# Side-chain preferences at a minibinder interface with a YbaK domain protein

The binder covers a surface of loops, helices and strands on a bacterial YbaK/aminoacyl-tRNA synthetase-associated domain-containing protein. Arginines are plentiful here, interspersed with aromatic and aliphatic side chains and exposed backbone.

Target sequence: MDVDRYCPAQRQECHTQTTYCRSATASMSFYKILEVLEQHQIECIVHKHAAVITIEDAEKKASSLVEGLIKTIVFHIKDTAWVLAGIPCHARVDYRKLSAALGVNRRQLRSASPEDVRRVLGFEIGGVGPFPVQDDVQIIFDEGLRFHDRVRCGCGKNTRTLELKFTDLLHVSGGELHPIIRT

Starting sequence of the 94-residue minibinder: DIAAAFGLTAEEARELIRILRRFIRAEIDDDDDERYMRRYFGWLLKAIRRKDRDEFLMTLAYLIQEFGEAFLRVLRRFLRRVRRRRRRRRRRSQ

Co-folded model of the target and the binder:
Amino acid sequence: MDVDRYCPAQRQECHTQTTYCRSATASMSFYKILEVLEQHQIECIVHKHAAVITIEDAEKKASSLVEGLIKTIVFHIKDTAWVLAGIPCHARVDYRKLSAALGVNRRQLRSASPEDVRRVLGFEIGGVGPFPVQDDVQIIFDEGLRFHDRVRCGCGKNTRTLELKFTDLLHVSGGELHPIIRT
Amino acid sequence: DIAAAFGLTAEEARELIRILRRFIRAEIDDDDDERYMRRYFGWLLKAIRRKDRDEFLMTLAYLIQEFGEAFLRVLRRFLRRVRRRRRRRRRRSQ
């Protein structure tokens, strides 16, 4: 019997422990993401570090943290879906290209509020990652990312940076590749 | 530095908004960029009123990531000015 699949404390605490569920609410997406990676048997590295909020903070603390880093920006399509746009960390989103990739009018595409990112999607500030943390999430990567072998991205906590093969990230996220950055 | 913006008075928040609007007019030439920046300004003010440090920092991080070091320099200069005014007032009240 697989010991990792049977963990009575984890199952009981997840279903019955209010304090455990509340203390994990802000980082619920972190545990979901790790579980999905484990289920798909994806080899990854979880880098632990002091809290970083911006790319500038990460560069100051260790330049290696931004090597191959995907910046994930959250949008909302009115009454339809959340959008996680993954782009190179020093790039900017081209709103026309992103709207075209999504098949929507630019005016339907709104930035997500910090409140929604934290409370609805379960990401900490600086910890946003391109993962389908709920059913109504679409994930679009800039097509230039396909030329990277290994990438880094957020995984729900601002003290953690995930490193893995981009092909694995693309597969597990269900993301699509489109040209979405300004050139 | 950025944490010092937390707890601004209503007058200081209005001054910040005036500075940010000038930044938009000087640096933003894309109608979509202006629209998104104005939404971020609304959330920034909301975070200040609620004293929500996390939402404040997240909104600032997005502004810095999207609009660059010029924005950050303007903001840091404003925050230094606020800190000096508060120190002068405390010394005079003693």

The binder's third helix lies against target Y95 and the stretch from L109 to P114, while its fourth helix reaches target R118, I125, K71 and R92. All structures and outcomes below are computed rather than measured, and real binding may differ. Each variant is built on and compared with the current lead, which is initially the starting design.

## Peripheral and polar contacts of the two helices

The first variant is R50Y+T59I+A61V. Binder R50, in helix 3, has no stable contact with the target; in helix 4, T59 grazes target P114, and A61 grazes target I53 and T54. The takeaway is that predicted binding deteriorates sharply. The variant cannot be placed reliably on the target, so neither a contact nor a single mutation can be blamed.

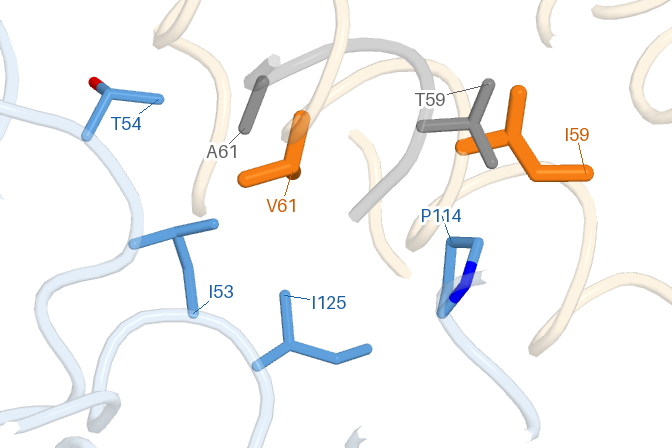
Binder mutations A61V and T59I, with old side chains in gray, new ones in orange, and target I53, T54, P114 and I125 in blue. Throughout, dashed lines are the polar contacts of just the one model drawn; a bond that most other predictions lack is treated as absent in the text.

Q65D changes a helix 4 glutamine that rests against target K71. Tighter binding is computed, and the variant becomes the current lead. The aspartate lies against target T54 and hydrogen-bonds to the backbone of target I55. A short carboxylate is a good acceptor for a backbone amide, which may explain the gain.

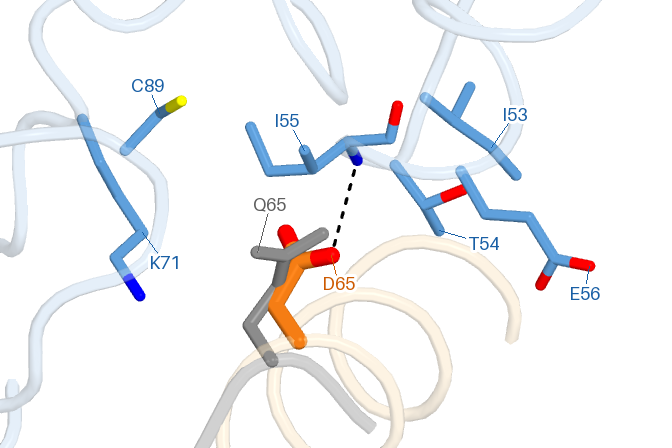
Q65D with target I53, T54, I55, E56 and K71.

D32N neutralizes a helix 3 aspartate that touches target Y95 and forms a salt bridge with target R106. In terms of binding, this variant is predicted to be impaired. Asparagine still touches both residues, but the salt bridge disappears, as does another between binder K46 and target E115. Since the side chain's size hardly changes, its charge is probably what matters.

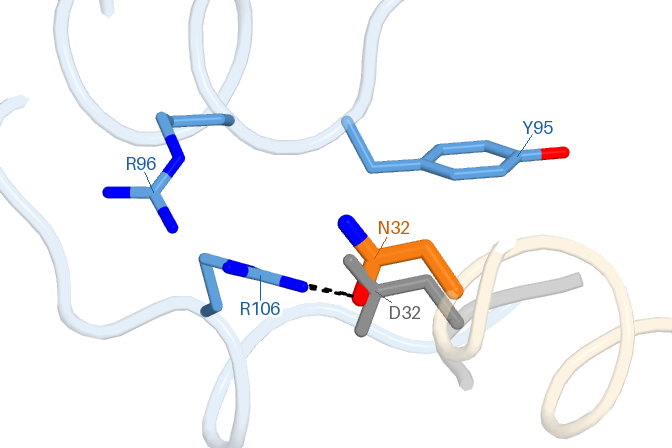
D32N with target Y95, R96 and R106.

D54V replaces a helix 4 aspartate that is salt-bridged to target R118. The upshot is that predicted binding holds steady, and the mutation is not kept. Valine makes no lasting target contact, while binder L57 now meets target I53. The lost bridge may be dispensable because binder E55 also pairs with that arginine.

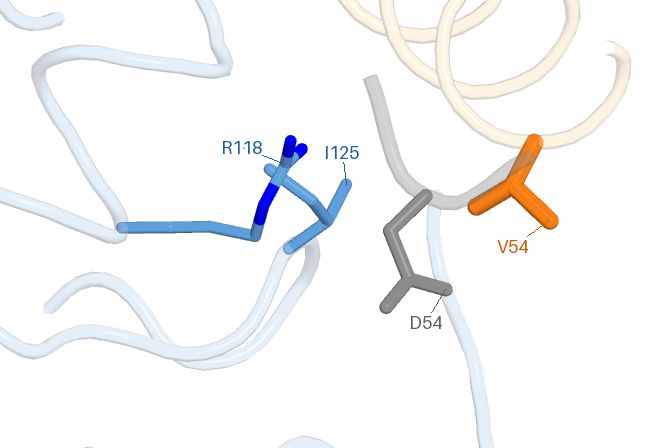
D54V with target R118 and I125.

## The P114 patch and the aromatic surface

In E55M+T59I+I64V, all three positions belong to helix 4. Binder E55 contacts target P114, hydrogen-bonds to the backbone of E115 and pairs with R118; binder T59 skims target P114, and I64 rests on target T54. The computation gives weaker binding. M55 only brushes target P114, I59 presses against it, and V64 retains the contact with target T54. Losing the glutamate's polar bonds is a plausible cause, although the other mutations may contribute.

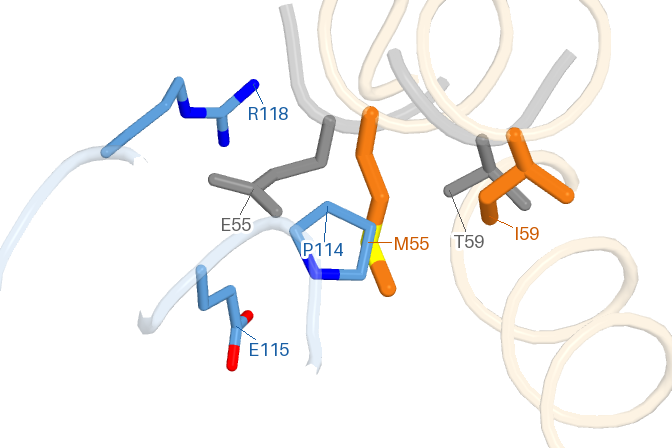
E55M and T59I with target P114, E115 and R118.

Y36F+Y62H+E66K spans both helices. Binder Y36 sits among target F75, Y95 and L109 to S111, hydrogen-bonding to the L109 backbone. Binder Y62 lightly touches target V74, V117 and V128, and E66 forms salt bridges with target K71 and R92. Binding of this variant is expected to be impaired. F36 keeps the ring contacts but lacks the hydroxyl needed for the hydrogen bond. H62 meets target P114, and K66 trades the salt bridges for contacts with target I73, F75 and S111. The missing hydroxyl or the added positive charge on a basic surface could be responsible, but their effects cannot be separated.

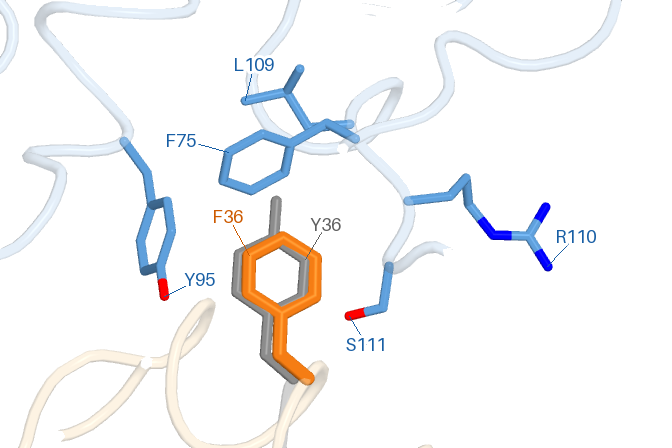
Y36F with target F75, Y95, L109, R110 and S111.

E66N alters that glutamate alone, which bonds to target R92 through the backbone in addition to making its salt bridges. The conclusion here is that modelled binding stays about level, so the current lead stands. Asparagine keeps only the backbone hydrogen bond, suggesting that the salt bridges add little net stability.

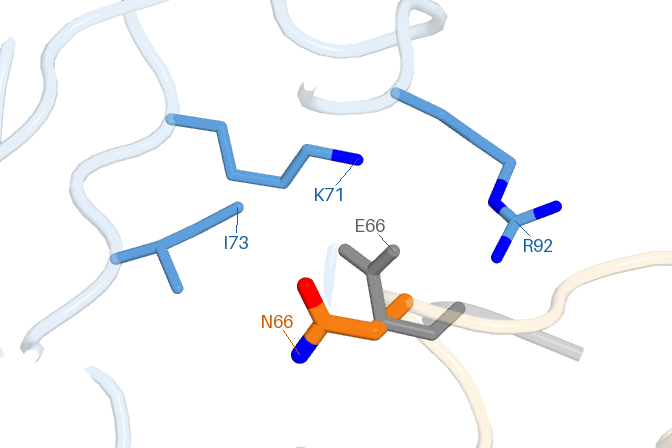
E66N with target K71, I73 and R92.

Y62M replaces the helix 4 tyrosine that skims target V74, V117 and V128. Computed binding is tighter, and this variant takes over as the current lead. Methionine settles against target P114 and V117, and binder E66 gains contacts with target I73, Y95 and S111, although binder D65 lets go of target T54 and I55. A flexible nonpolar chain probably fits this patch better than a rigid ring.

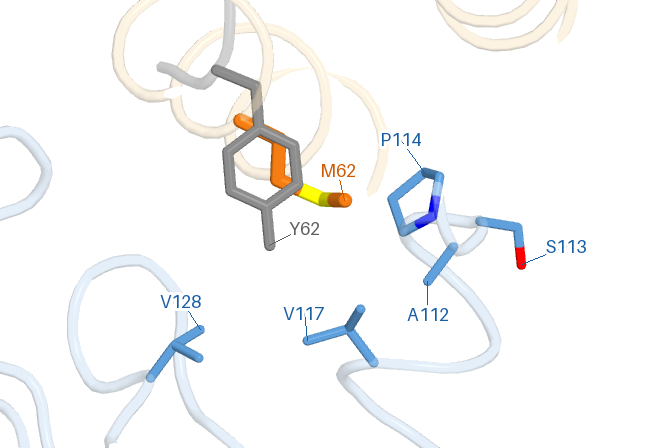
Y62M with target S113, P114, V117 and V128.

Y36H+M58E+E66H acts on both regions. Binder Y36 lies against the target's aromatic residues and bonds to its L109 backbone; M58, in helix 4, covers target P114, V117, R118 and I125; and E66 touches target I73, R92, Y95 and S111. As for binding, the variant is predicted to be improved, and all three mutations join the current lead.

The binder shifts on the target. H36 keeps most of the tyrosine's contacts and hydrogen-bonds to target S111, while H66 lies against target F75 and Y95, bonding to the latter. E58 forms salt bridges with target R22 and R118 and a hydrogen bond to target Y20. An acid between arginines and compact polar rings beside aromatic residues both seem suitable, but no one mutation can be credited.

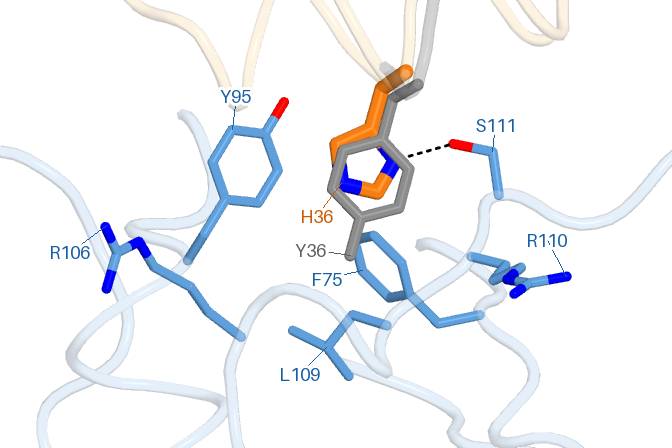
Y36H with target F75, Y95, R106, L109, R110 and S111.

## Binder loops and the target's L109 to P114 stretch

I28L changes a binder loop residue that has no persistent target contact. The takeaway is that expected binding holds steady, and the mutation is left out. Leucine likewise stays clear of the target, consistent with a conservative change outside the interface.

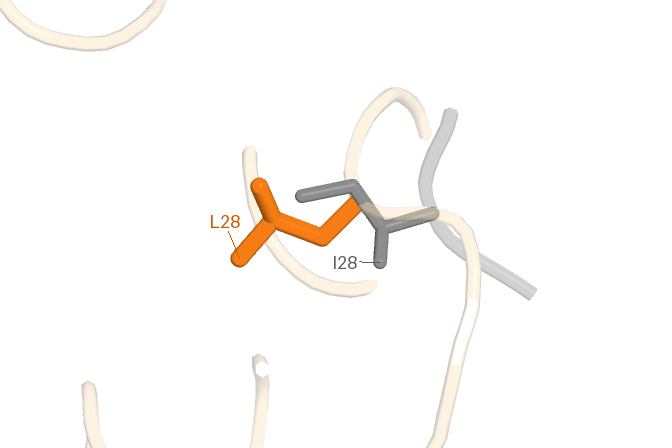
I28L, with no target residue near enough to be drawn.

Q94S alters the binder's last residue, also free of stable target contact. Binding is computed to be essentially unaltered, and the current lead remains. Serine finds no partner either. Binder H36 and R53 gain hydrogen bonds to the target backbone, with no evident benefit.

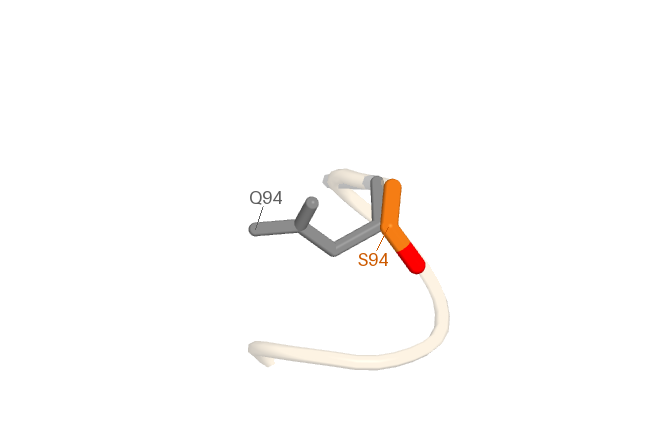
Q94S, with the old binder overlaid on the new pose and no target residue near enough to be drawn.

R39H replaces a helix 3 arginine that lies against the like-charged target R110 and hydrogen-bonds to the backbone of target S111. In predicted binding, the variant is about unchanged, and it is not adopted. Histidine only grazes target R110, so relief from repulsion may offset the lost contacts.

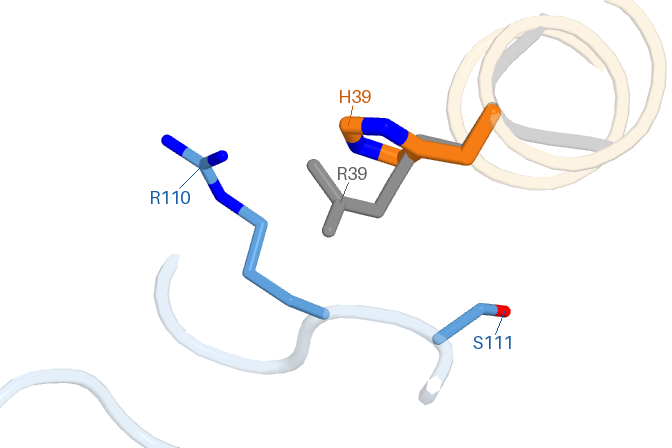
R39H with target R110 and S111.

H36E+W43R+E58L involves binder H36, beside target F75 and Y95; W43 in helix 3, which spans target S111 to P114; and E58, which bridges target R22 and R118. The result is that predicted binding deteriorates greatly, and no dependable bound arrangement emerges. Exchanging two well-packed rings for charged chains while removing an acid from between arginines plausibly disrupts several anchors together, though the share of each is unknown.

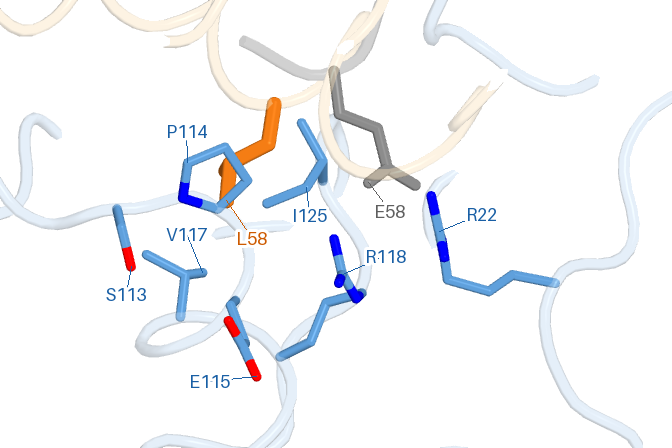
E58L, overlaid on the earlier design's pose, with target R22, P114, V117, R118 and I125.

## Contacts beside target R92 and P114

D33Q changes a helix 3 aspartate that pairs with target R92 and R182 and hydrogen-bonds to target Y95. The computation shows much the same binding, so the aspartate stays. Glutamine hydrogen-bonds to target R92. Elsewhere, binder E58 loses its bridge to target R22 and binder F67 leaves target R92, but new contacts, including binder F56 with target I55, may compensate.

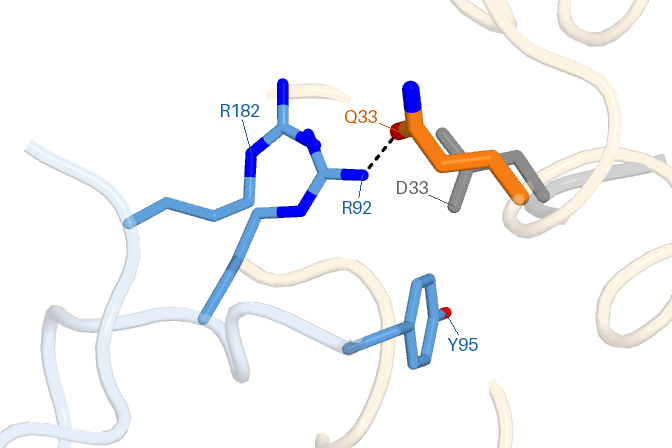
D33Q with target R92, Y95 and R182.

T59M lengthens the helix 4 residue that just reaches target P114. For binding, this variant is modelled as impaired. Methionine makes fuller contact with the proline, while binder E58 loses its bridge to target R22 and binder F67 its contact with target R92. D33Q tolerates those same losses, so they do not explain the result alone. Extra bulk may disturb the seating of the helix, which would also fit both variants containing T59I.

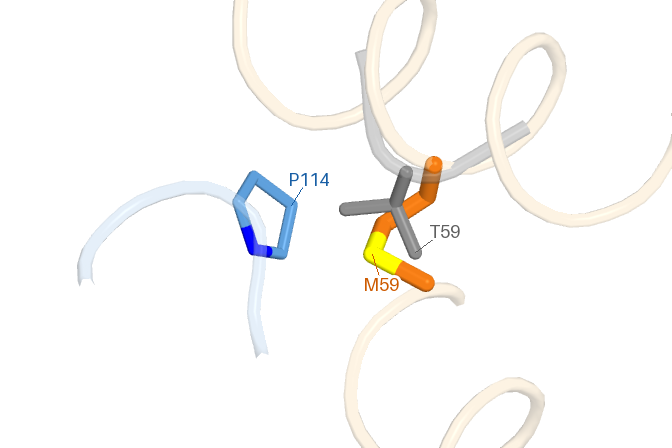
T59M with target P114.

## The interface as a whole

The best design carries Y36H+M58E+Y62M+Q65D+E66H. It is predicted to bind far better than the starting design, with a confidently modelled interface.

Final sequence: DIAAAFGLTAEEARELIRILRRFIRAEIDDDDDERHMRRYFGWLLKAIRRKDRDEFLETLAMLIDHFGEAFLRVLRRFLRRVRRRRRRRRRRSQ

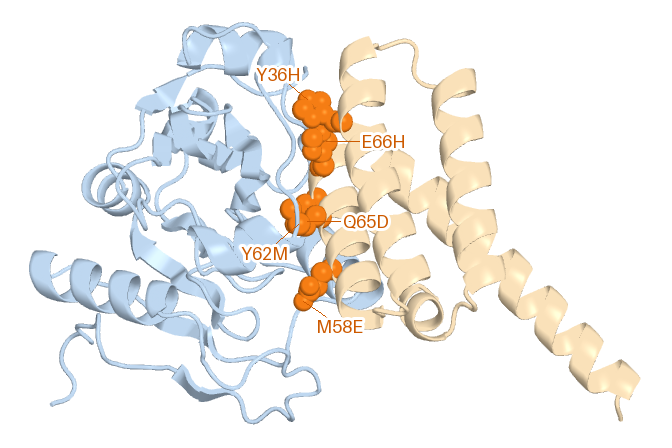
The final complex, with the target in pale blue, the binder in pale orange and side chains that differ from the start as orange spheres.

The predictions favor a binder whose third and fourth helices combine close packing with selected acidic groups. Single mutations support aspartate at binder position 32, facing target R106; flexible, nonpolar methionine at 62, against target P114; and aspartate at 65, although its contacts vary between designs. Evidence from combined mutations supports hydrogen-bonding rings at binder positions 36 and 66, beside target F75 and Y95, and glutamate at 58, between target R22 and R118. It also argues for retaining binder W43 along target S111 to P114 and binder E55 beside target R118.

Not every salt bridge appears necessary, since binder positions 33, 54 and 66 can each lose a negative charge with little computed effect. The predictions disfavor neutralizing binder D32, enlarging binder T59, or stripping the rings at 36 and 43 together with the acid at 58.